# Notebook: a nanobody against the KfrA N-terminal domain

The target is the N-terminal DNA-binding domain-containing protein KfrA, from bacteria. The site is mostly helical and poses a mixed problem. Arginines and acidic residues sit side by side, so a charge that suits one neighbour can repel the next. Between them lie small greasy patches that reward a well-fitted nonpolar side chain. The binder is a nanobody, which must meet both demands with its three loops. Every structure and every outcome here is a plausible guess from a computer model; nothing has been measured in the laboratory.

Target sequence: MSAVSLCKGYARRLVDAEVRKTGRPVKDCIGAVARRLREPHGSILALLYREPKDVRSRLAAVLAEEVERTVRAEIAGLENELLAVRHGVVRRDAREMAEIEAGIQGLKARLRPSAQRGGAA

Starting nanobody: DVQLVESGGGLVQPGGSLRLSCAASGRTFSNYIMGWFRQAPGKEREFVVAIDEKGNTIDAVSLEGRFTISRDNAKNTVYLQINSLRPEDTAVYYCASTRALGYIFLDEPSGYDYWGQGTLVTVSS

In silico complex, binder last:
Amino acid sequence: MSAVSLCKGYARRLVDAEVRKTGRPVKDCIGAVARRLREPHGSILALLYREPKDVRSRLAAVLAEEVERTVRAEIAGLENELLAVRHGVVRRDAREMAEIEAGIQGLKARLRPSAQRGGAA
Amino acid sequence: DVQLVESGGGLVQPGGSLRLSCAASGRTFSNYIMGWFRQAPGKEREFVVAIDEKGNTIDAVSLEGRFTISRDNAKNTVYLQINSLRPEDTAVYYCASTRALGYIFLDEPSGYDYWGQGTLVTVSS
């Protein structure tokens, strides 16, 4: 997978996560992601809708870092769901609990120490 | 247990339209994300579109919005409307679902817990 293709996927996922979180139009969510990354709007638009020849190292790095942060936030949200069940705030049956736990485990498996993957950058 | 059954596939002409259905059973899917994937002969399974529990959608950008997903929670069913059919849309179409984990991996097959058996769409030249 090319670096451009990988970064397009990261940008798409970050924008989609923002849409899910806020319910706002895609165009607004693109702006929010660009501001969070401190990148020009056009850089994100180009990744999503154009076929750029390459991607700058900084943009690739901040996209990868933000995806990792988003994964950690999703894990934390699922862990909070488990706590809410334990404290009797929310009811879930055993199957639903197993699905949440499996989801946490699957998301955690996608997080690896950078030193362990140092050669793959 | 959860089961997903696709229907509505068939033979269609280029430029035509088709509506696929995915009926879920075994539990209510109102809290689940639903997605459609497709697999053409000799190719890897490809993301088409997904819809979350709130009605937000994610499209494969390369498909130019020709694919529209909708859900009917009362019928526990999700639909895929395919417009402006092209021969390259020929594939087995799969319905998939996952508990709502967020959008990070919804464009990957590994992000989904449950899968249907597929329905074949053939677009003849």

Residues are numbered sequentially along each chain, not by an antibody scheme. In the starting model, the binder's CDR1 residue R27 pairs with target E99, while D52 and E53 in CDR2 pair with target R20. CDR3 does most of the rest: I104 and F105 cover the greasy surface around target V71, and D107 and E108 answer target R13. The starting design is the first reference.

## 1. D59S

Binding with D59S is predicted to hold. D59 sits in CDR2, where its backbone hydrogen-bonds to target R12. S59 has only a slight contact with that arginine. Elsewhere, N56 gains a hydrogen bond to the backbone of target R20, and R99 gains a salt bridge with target E81, which may offset the loss. The reference keeps D59.

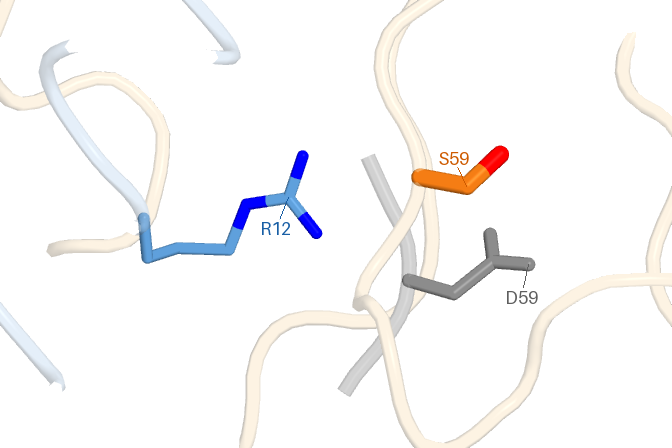
D59S in close-up, with the old side chain in gray, the new one in orange and target R12 in blue. Only one of the repeated predictions is pictured each time, with dashes for its possible hydrogen bonds; the text follows the consensus of the predictions, so the two can differ.

## 2. K54D

As for K54D, the binder is predicted to end up binding much worse. K54, in CDR2, makes only slight contact with target R20, and the model cannot place D54 reliably. An acid might seem welcome near an arginine, so the contacts do not explain the result. One possibility is that another negative charge beside D52 and E53 is poorly tolerated. The reference keeps K54.

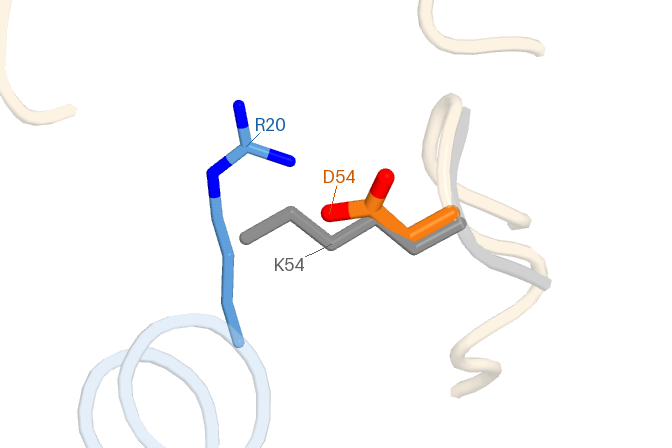
K54D near target R20, with the variant laid onto the earlier design's pose.

## 3. L106I

According to the prediction, the L106I variant binds the target better than the running best. Neither L106 nor I106, in CDR3, has a lasting contact with the target, so any benefit is presumably indirect. Nearby, R99 gains a salt bridge with target E81 and packs against I100, while A100 settles on L78. In exchange, the D59 backbone hydrogen bond to R12 and the L101 contact with L78 disappear. These shifts suggest a slightly rearranged loop, but they do not prove why it scores better. The new reference carries I106.

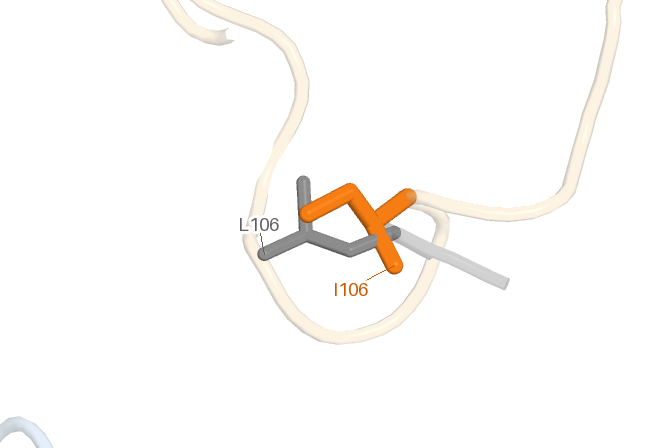
L106I in close-up, with no target residue near enough to be drawn.

## 4. N31R + Y103F

Scoring N31R + Y103F suggests better binding to the target. In CDR1, N31 only grazes target R92 and E96; R31 forms a salt bridge with E96 and lies along R92, despite the like charge there. In CDR3, Y103 packs against target A17 and R20, and its backbone hydrogen-bonds to E74. F103 loses that bond but packs against D16 and R20. The new salt bridge is a likely contributor, yet the mutations are made together and their shares cannot be separated. Both enter the reference.

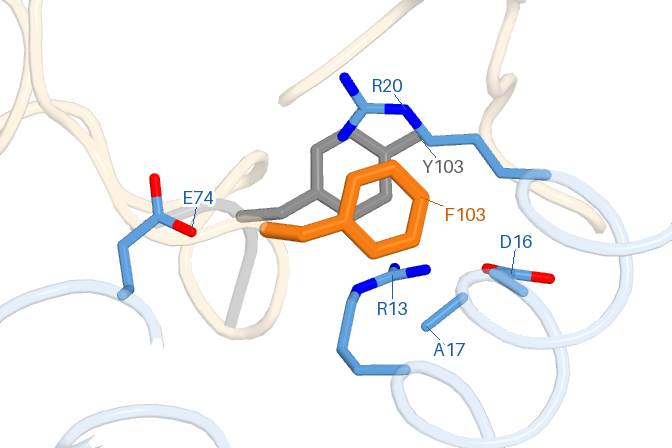
Y103F in close-up, with target R13, D16, A17, R20 and E74.

## 5. F105L

If the binder takes on F105L, its engagement with the target will likely be severely impaired. F105, in CDR3, packs against target V71, L107 and the side chain of R110. With L105 the model no longer finds a dependable placement. Leucine is also greasy but lacks the flat aromatic ring, which may be what this patch needs. The reference keeps F105.

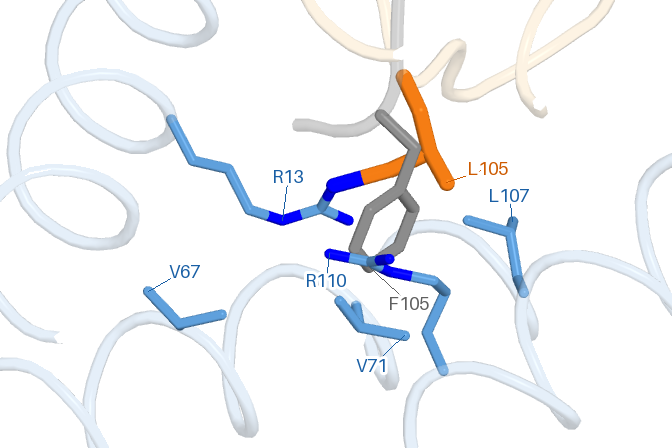
F105L in close-up, with target R13, V67, V71, L107 and R110.

## 6. R27A

Binding with R27A is predicted to worsen greatly. R27, in CDR1, forms salt bridges with target D93 and E99 and packs along R95, a neighbour of like charge. A27 has no charge and little reach, and its position cannot be modelled with confidence. Losing the partner of two acids is a reasonable explanation. The reference keeps R27.

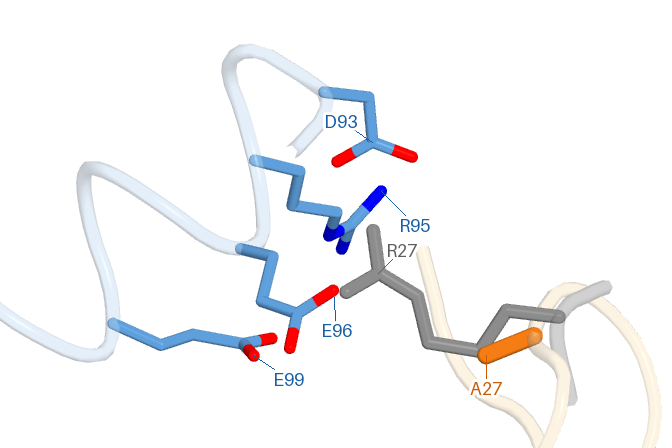
R27A near target D93, R95, E96 and E99, with the variant laid onto the earlier design's pose.

## 7. R27N

As for R27N, the binder is again predicted to end up binding much worse. The same salt bridges to target D93 and E99 are at stake. Asparagine is polar but uncharged, and the model gives N27 no trustworthy placement. Polarity alone therefore seems insufficient here; a positive charge appears to matter. The reference still has R27.

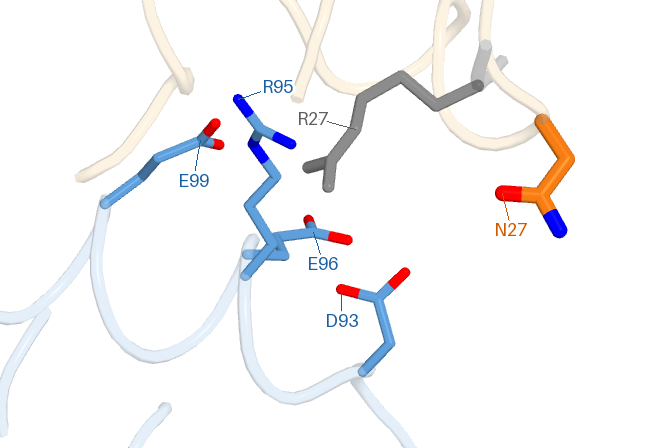
R27N near target D93, R95, E96 and E99, with the variant laid onto the earlier design's pose.

## 8. F105Y

According to the prediction, the F105Y variant binds the target much worse than the running best. This returns to the CDR3 ring that covers target V71, L107 and R110. Tyrosine keeps the ring and adds a hydroxyl, yet the model cannot settle Y105 in a reliable pose. The added polar group may be unwelcome against this largely greasy patch. F105 stays in the reference.

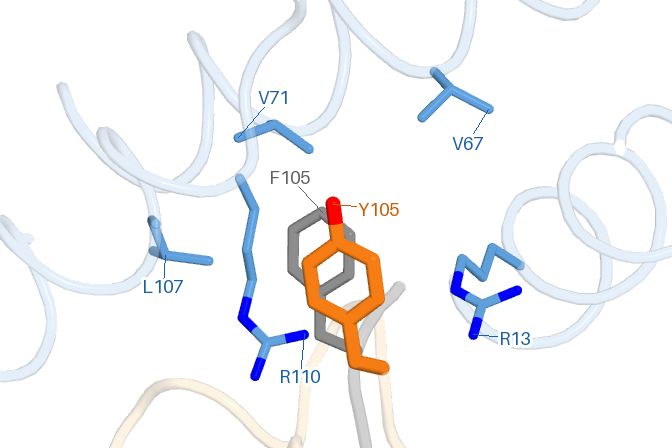
F105Y in close-up, with target R13, V67, V71, L107 and R110.

## 9. Y114R

Scoring Y114R suggests essentially unchanged binding to the target. Y114, at the end of CDR3, hydrogen-bonds to target R95 and E99 and packs against E99. R114 gives these up and sits near R95, a like charge. Meanwhile, the binder's R99 comes to pack on E99, which may compensate in part. The reference keeps Y114.

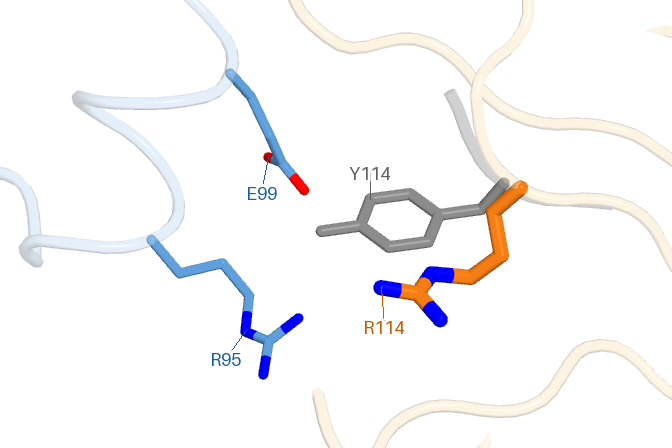
Y114R in close-up, with target R95 and E99.

## 10. I104F

If the binder takes on I104F, its engagement with the target will likely be impaired. I104, in CDR3, packs against target R13, V67 and T70. F104 keeps those contacts and adds V71, so the local contacts do not account for the loss. Y114 does lose its hydrogen bond to R95, and the larger ring may fit less comfortably. The reference keeps I104.

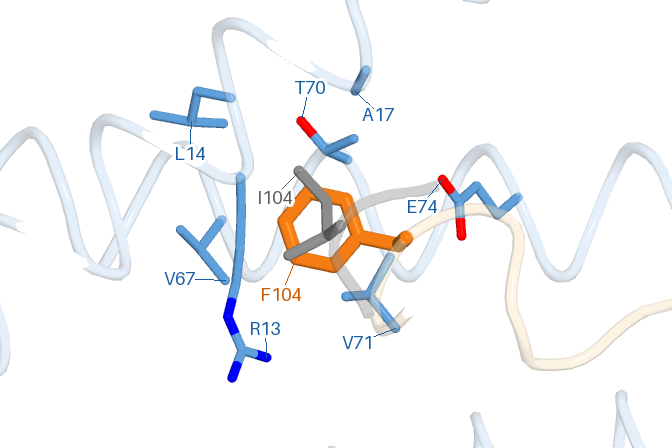
I104F in close-up, with target R13, L14, A17, V67, T70, V71 and E74.

## 11. D59R + I104L

Binding with D59R + I104L is predicted to worsen greatly. D59 makes only slight contact with target R12, whereas I104 packs on R13, V67 and T70. Neither replacement can be placed confidently. R59 would bring a positive charge towards R12, and L104 changes the shape of a greasy contact; either could be at fault, and this pairing cannot say which. Neither mutation is carried forward.

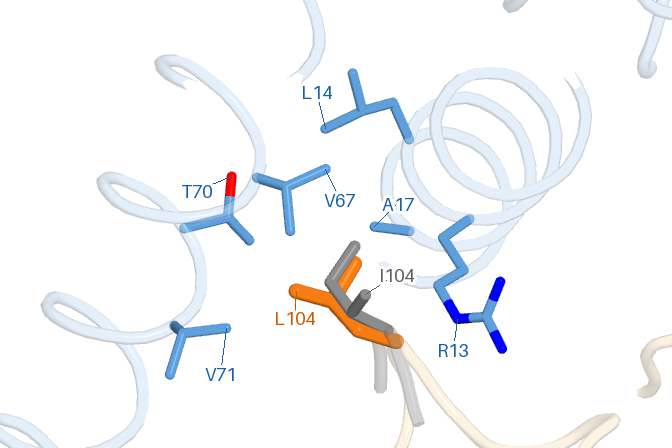
I104L in close-up, with target R13, L14, A17, V67, T70 and V71.

## 12. R31F

As for R31F, the binder is predicted to end up binding much worse. In the reference, R31 in CDR1 forms a salt bridge with target E96 and packs on R92. Phenylalanine cannot supply the positive charge, and the model offers no dependable position for F31. Loss of the pairing with E96 is the likely reason. The reference keeps R31.

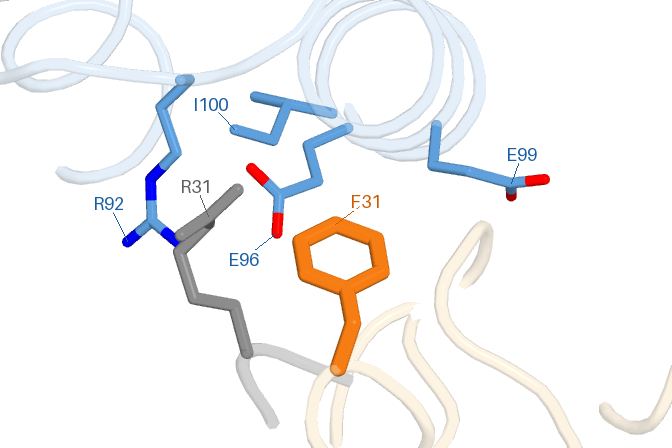
R31F in close-up, with target R92, E96, E99 and I100.

## 13. G102V + D113E

According to the prediction, the G102V + D113E variant binds the target much worse than the running best. Both positions are in CDR3. G102 just brushes target E74, and D113 lies near E99, a like charge that glutamate would retain. Neither new side chain is placed with confidence. Valine adds bulk where glycine has none, which may disturb the loop, but the paired mutations leave the cause open. The reference keeps G102 and D113.

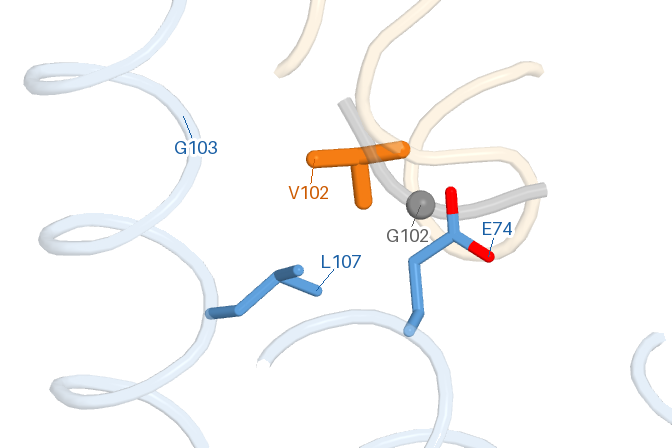
G102V in close-up, with target E74, G103 and L107.

## 14. D107W

Scoring D107W suggests much poorer binding to the target. D107, in CDR3, forms a salt bridge with target R13. Tryptophan is large and uncharged, so it cannot replace that pairing, and the model finds no reliable pose for W107. The lost negative charge probably matters. The reference keeps D107.

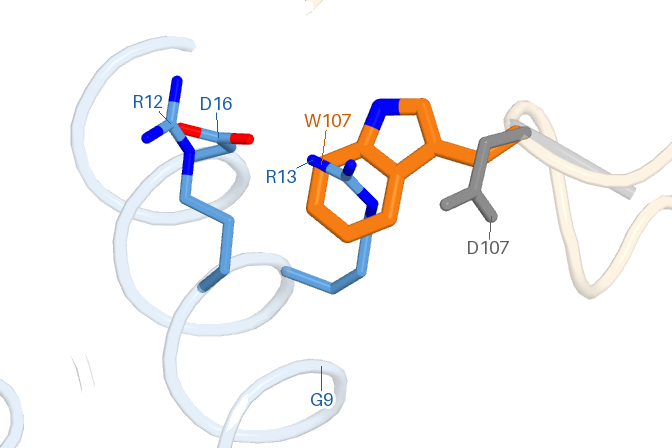
D107W near target G9, R12, R13 and D16, with the variant laid onto the earlier design's pose.

## 15. L101F

If the binder takes on L101F, its engagement with the target will likely be greatly enhanced. L101, in CDR3, makes only slight contact with target L107 and R110. F101 packs firmly against both, and against G103 and G106 as well. Y32 also comes to rest on E96, and D113 on E99. The larger aromatic ring probably covers a surface that leucine leaves mostly open. F101 enters the reference.

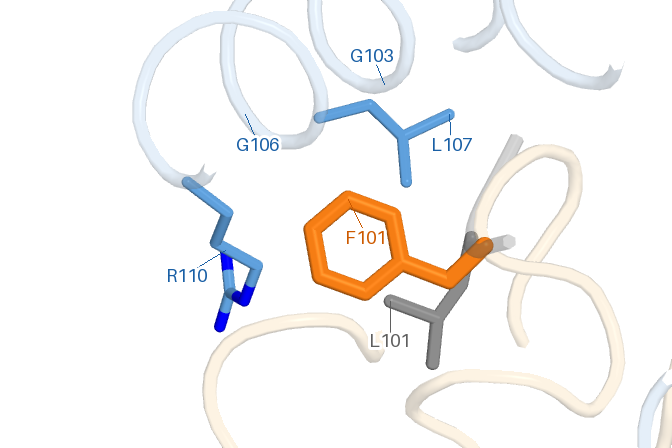
L101F in close-up, with target G103, G106, L107 and R110.

## 16. G102T

Binding with G102T is predicted to worsen greatly. G102 has slight contact with target R20 and E74; T102 has no lasting one. The changes spread further: R27 loses its salt bridge with D93, R31 its packing on R92, and Y32 its packing on E96. A100 gains a backbone hydrogen bond to R20, but D107 now lies near D16, a like charge. A side chain at this glycine may upset the loop. The reference keeps G102.

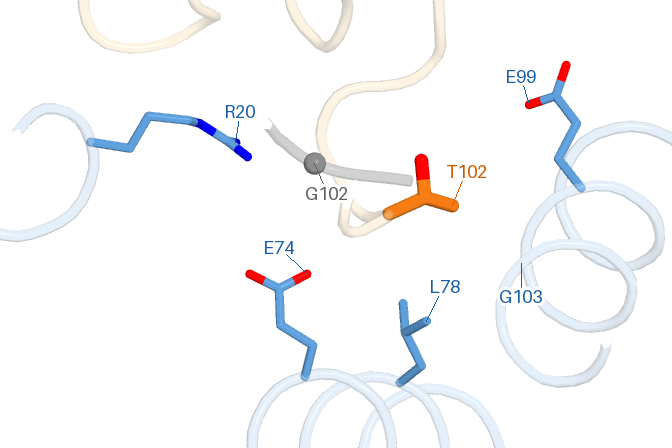
G102T in close-up, with target R20, E74, L78, E99 and G103.

## 17. I104L

As for I104L alone, the binder is predicted to end up binding much worse. I104 packs on target R13 and T70, and its backbone hydrogen-bonds to R13. L104 loses that bond and packs on T70 and V71 instead. D107 gains a salt bridge with R12, but F101 loses its contact with L107. Leucine is as greasy as isoleucine and similar in size, so the different branching may be what fails to fit. The reference keeps I104.

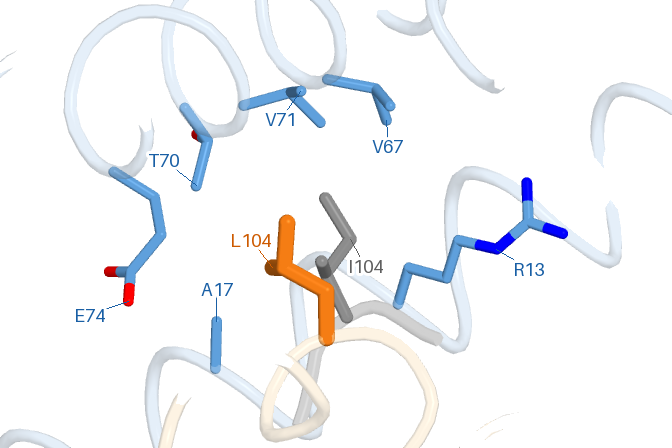
I104L in close-up, with target R13, A17, V67, T70, V71 and E74.

The overall best design is therefore the reference set by L101F, which combines N31R, L101F, Y103F and L106I. It is predicted to bind far better than the starting nanobody.

Final nanobody: DVQLVESGGGLVQPGGSLRLSCAASGRTFSRYIMGWFRQAPGKEREFVVAIDEKGNTIDAVSLEGRFTISRDNAKNTVYLQINSLRPEDTAVYYCASTRAFGFIFIDEPSGYDYWGQGTLVTVSS

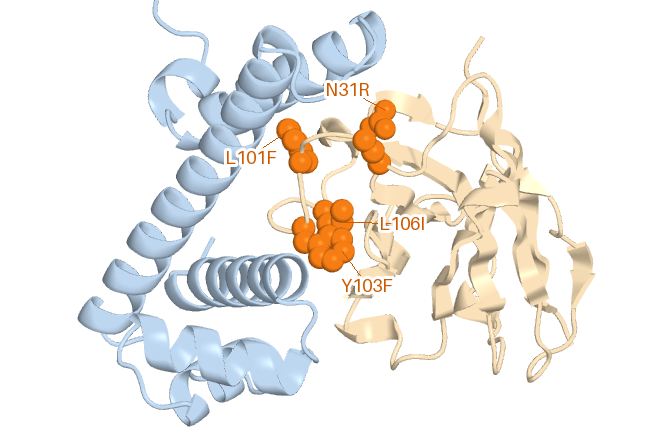
The whole final complex, with the target in pale blue, the binder in pale orange and the side chains that differ from the start as orange spheres.

## What this target wants from a binder

The predictions favor positive charge in CDR1 facing the target's acids. R27 answers D93 and E99, and neither alanine nor asparagine substitutes for it. R31 answers E96, and phenylalanine fails there; its gain over asparagine was seen only together with Y103F.

They favor negative charge where the target shows arginines. D107 pairs with R13, and tryptophan is a poor replacement. D52 and E53 pair with R20, and E108 with R13 and R110, though these three were never varied. More acid is not automatically better, as K54D shows.

For the greasy surface, the predictions favor phenylalanine at 105, over both leucine and tyrosine, and at 101, over leucine. Position 104 favors isoleucine: phenylalanine is worse and leucine much worse. F103 belongs to the best design, but its own share is unknown.

Glycine at 102 is best left alone, since threonine there is predicted to be very costly and valine failed in company with D113E. Positions 59 and 114 look more forgiving, as D59S and Y114R roughly hold, although D59R remains unresolved. I106 helps without touching the target, a reminder that a loop's internal fit can matter too. Above all, avoid removing a charge that has an opposite partner, or altering the shape of a greasy side chain that already fits.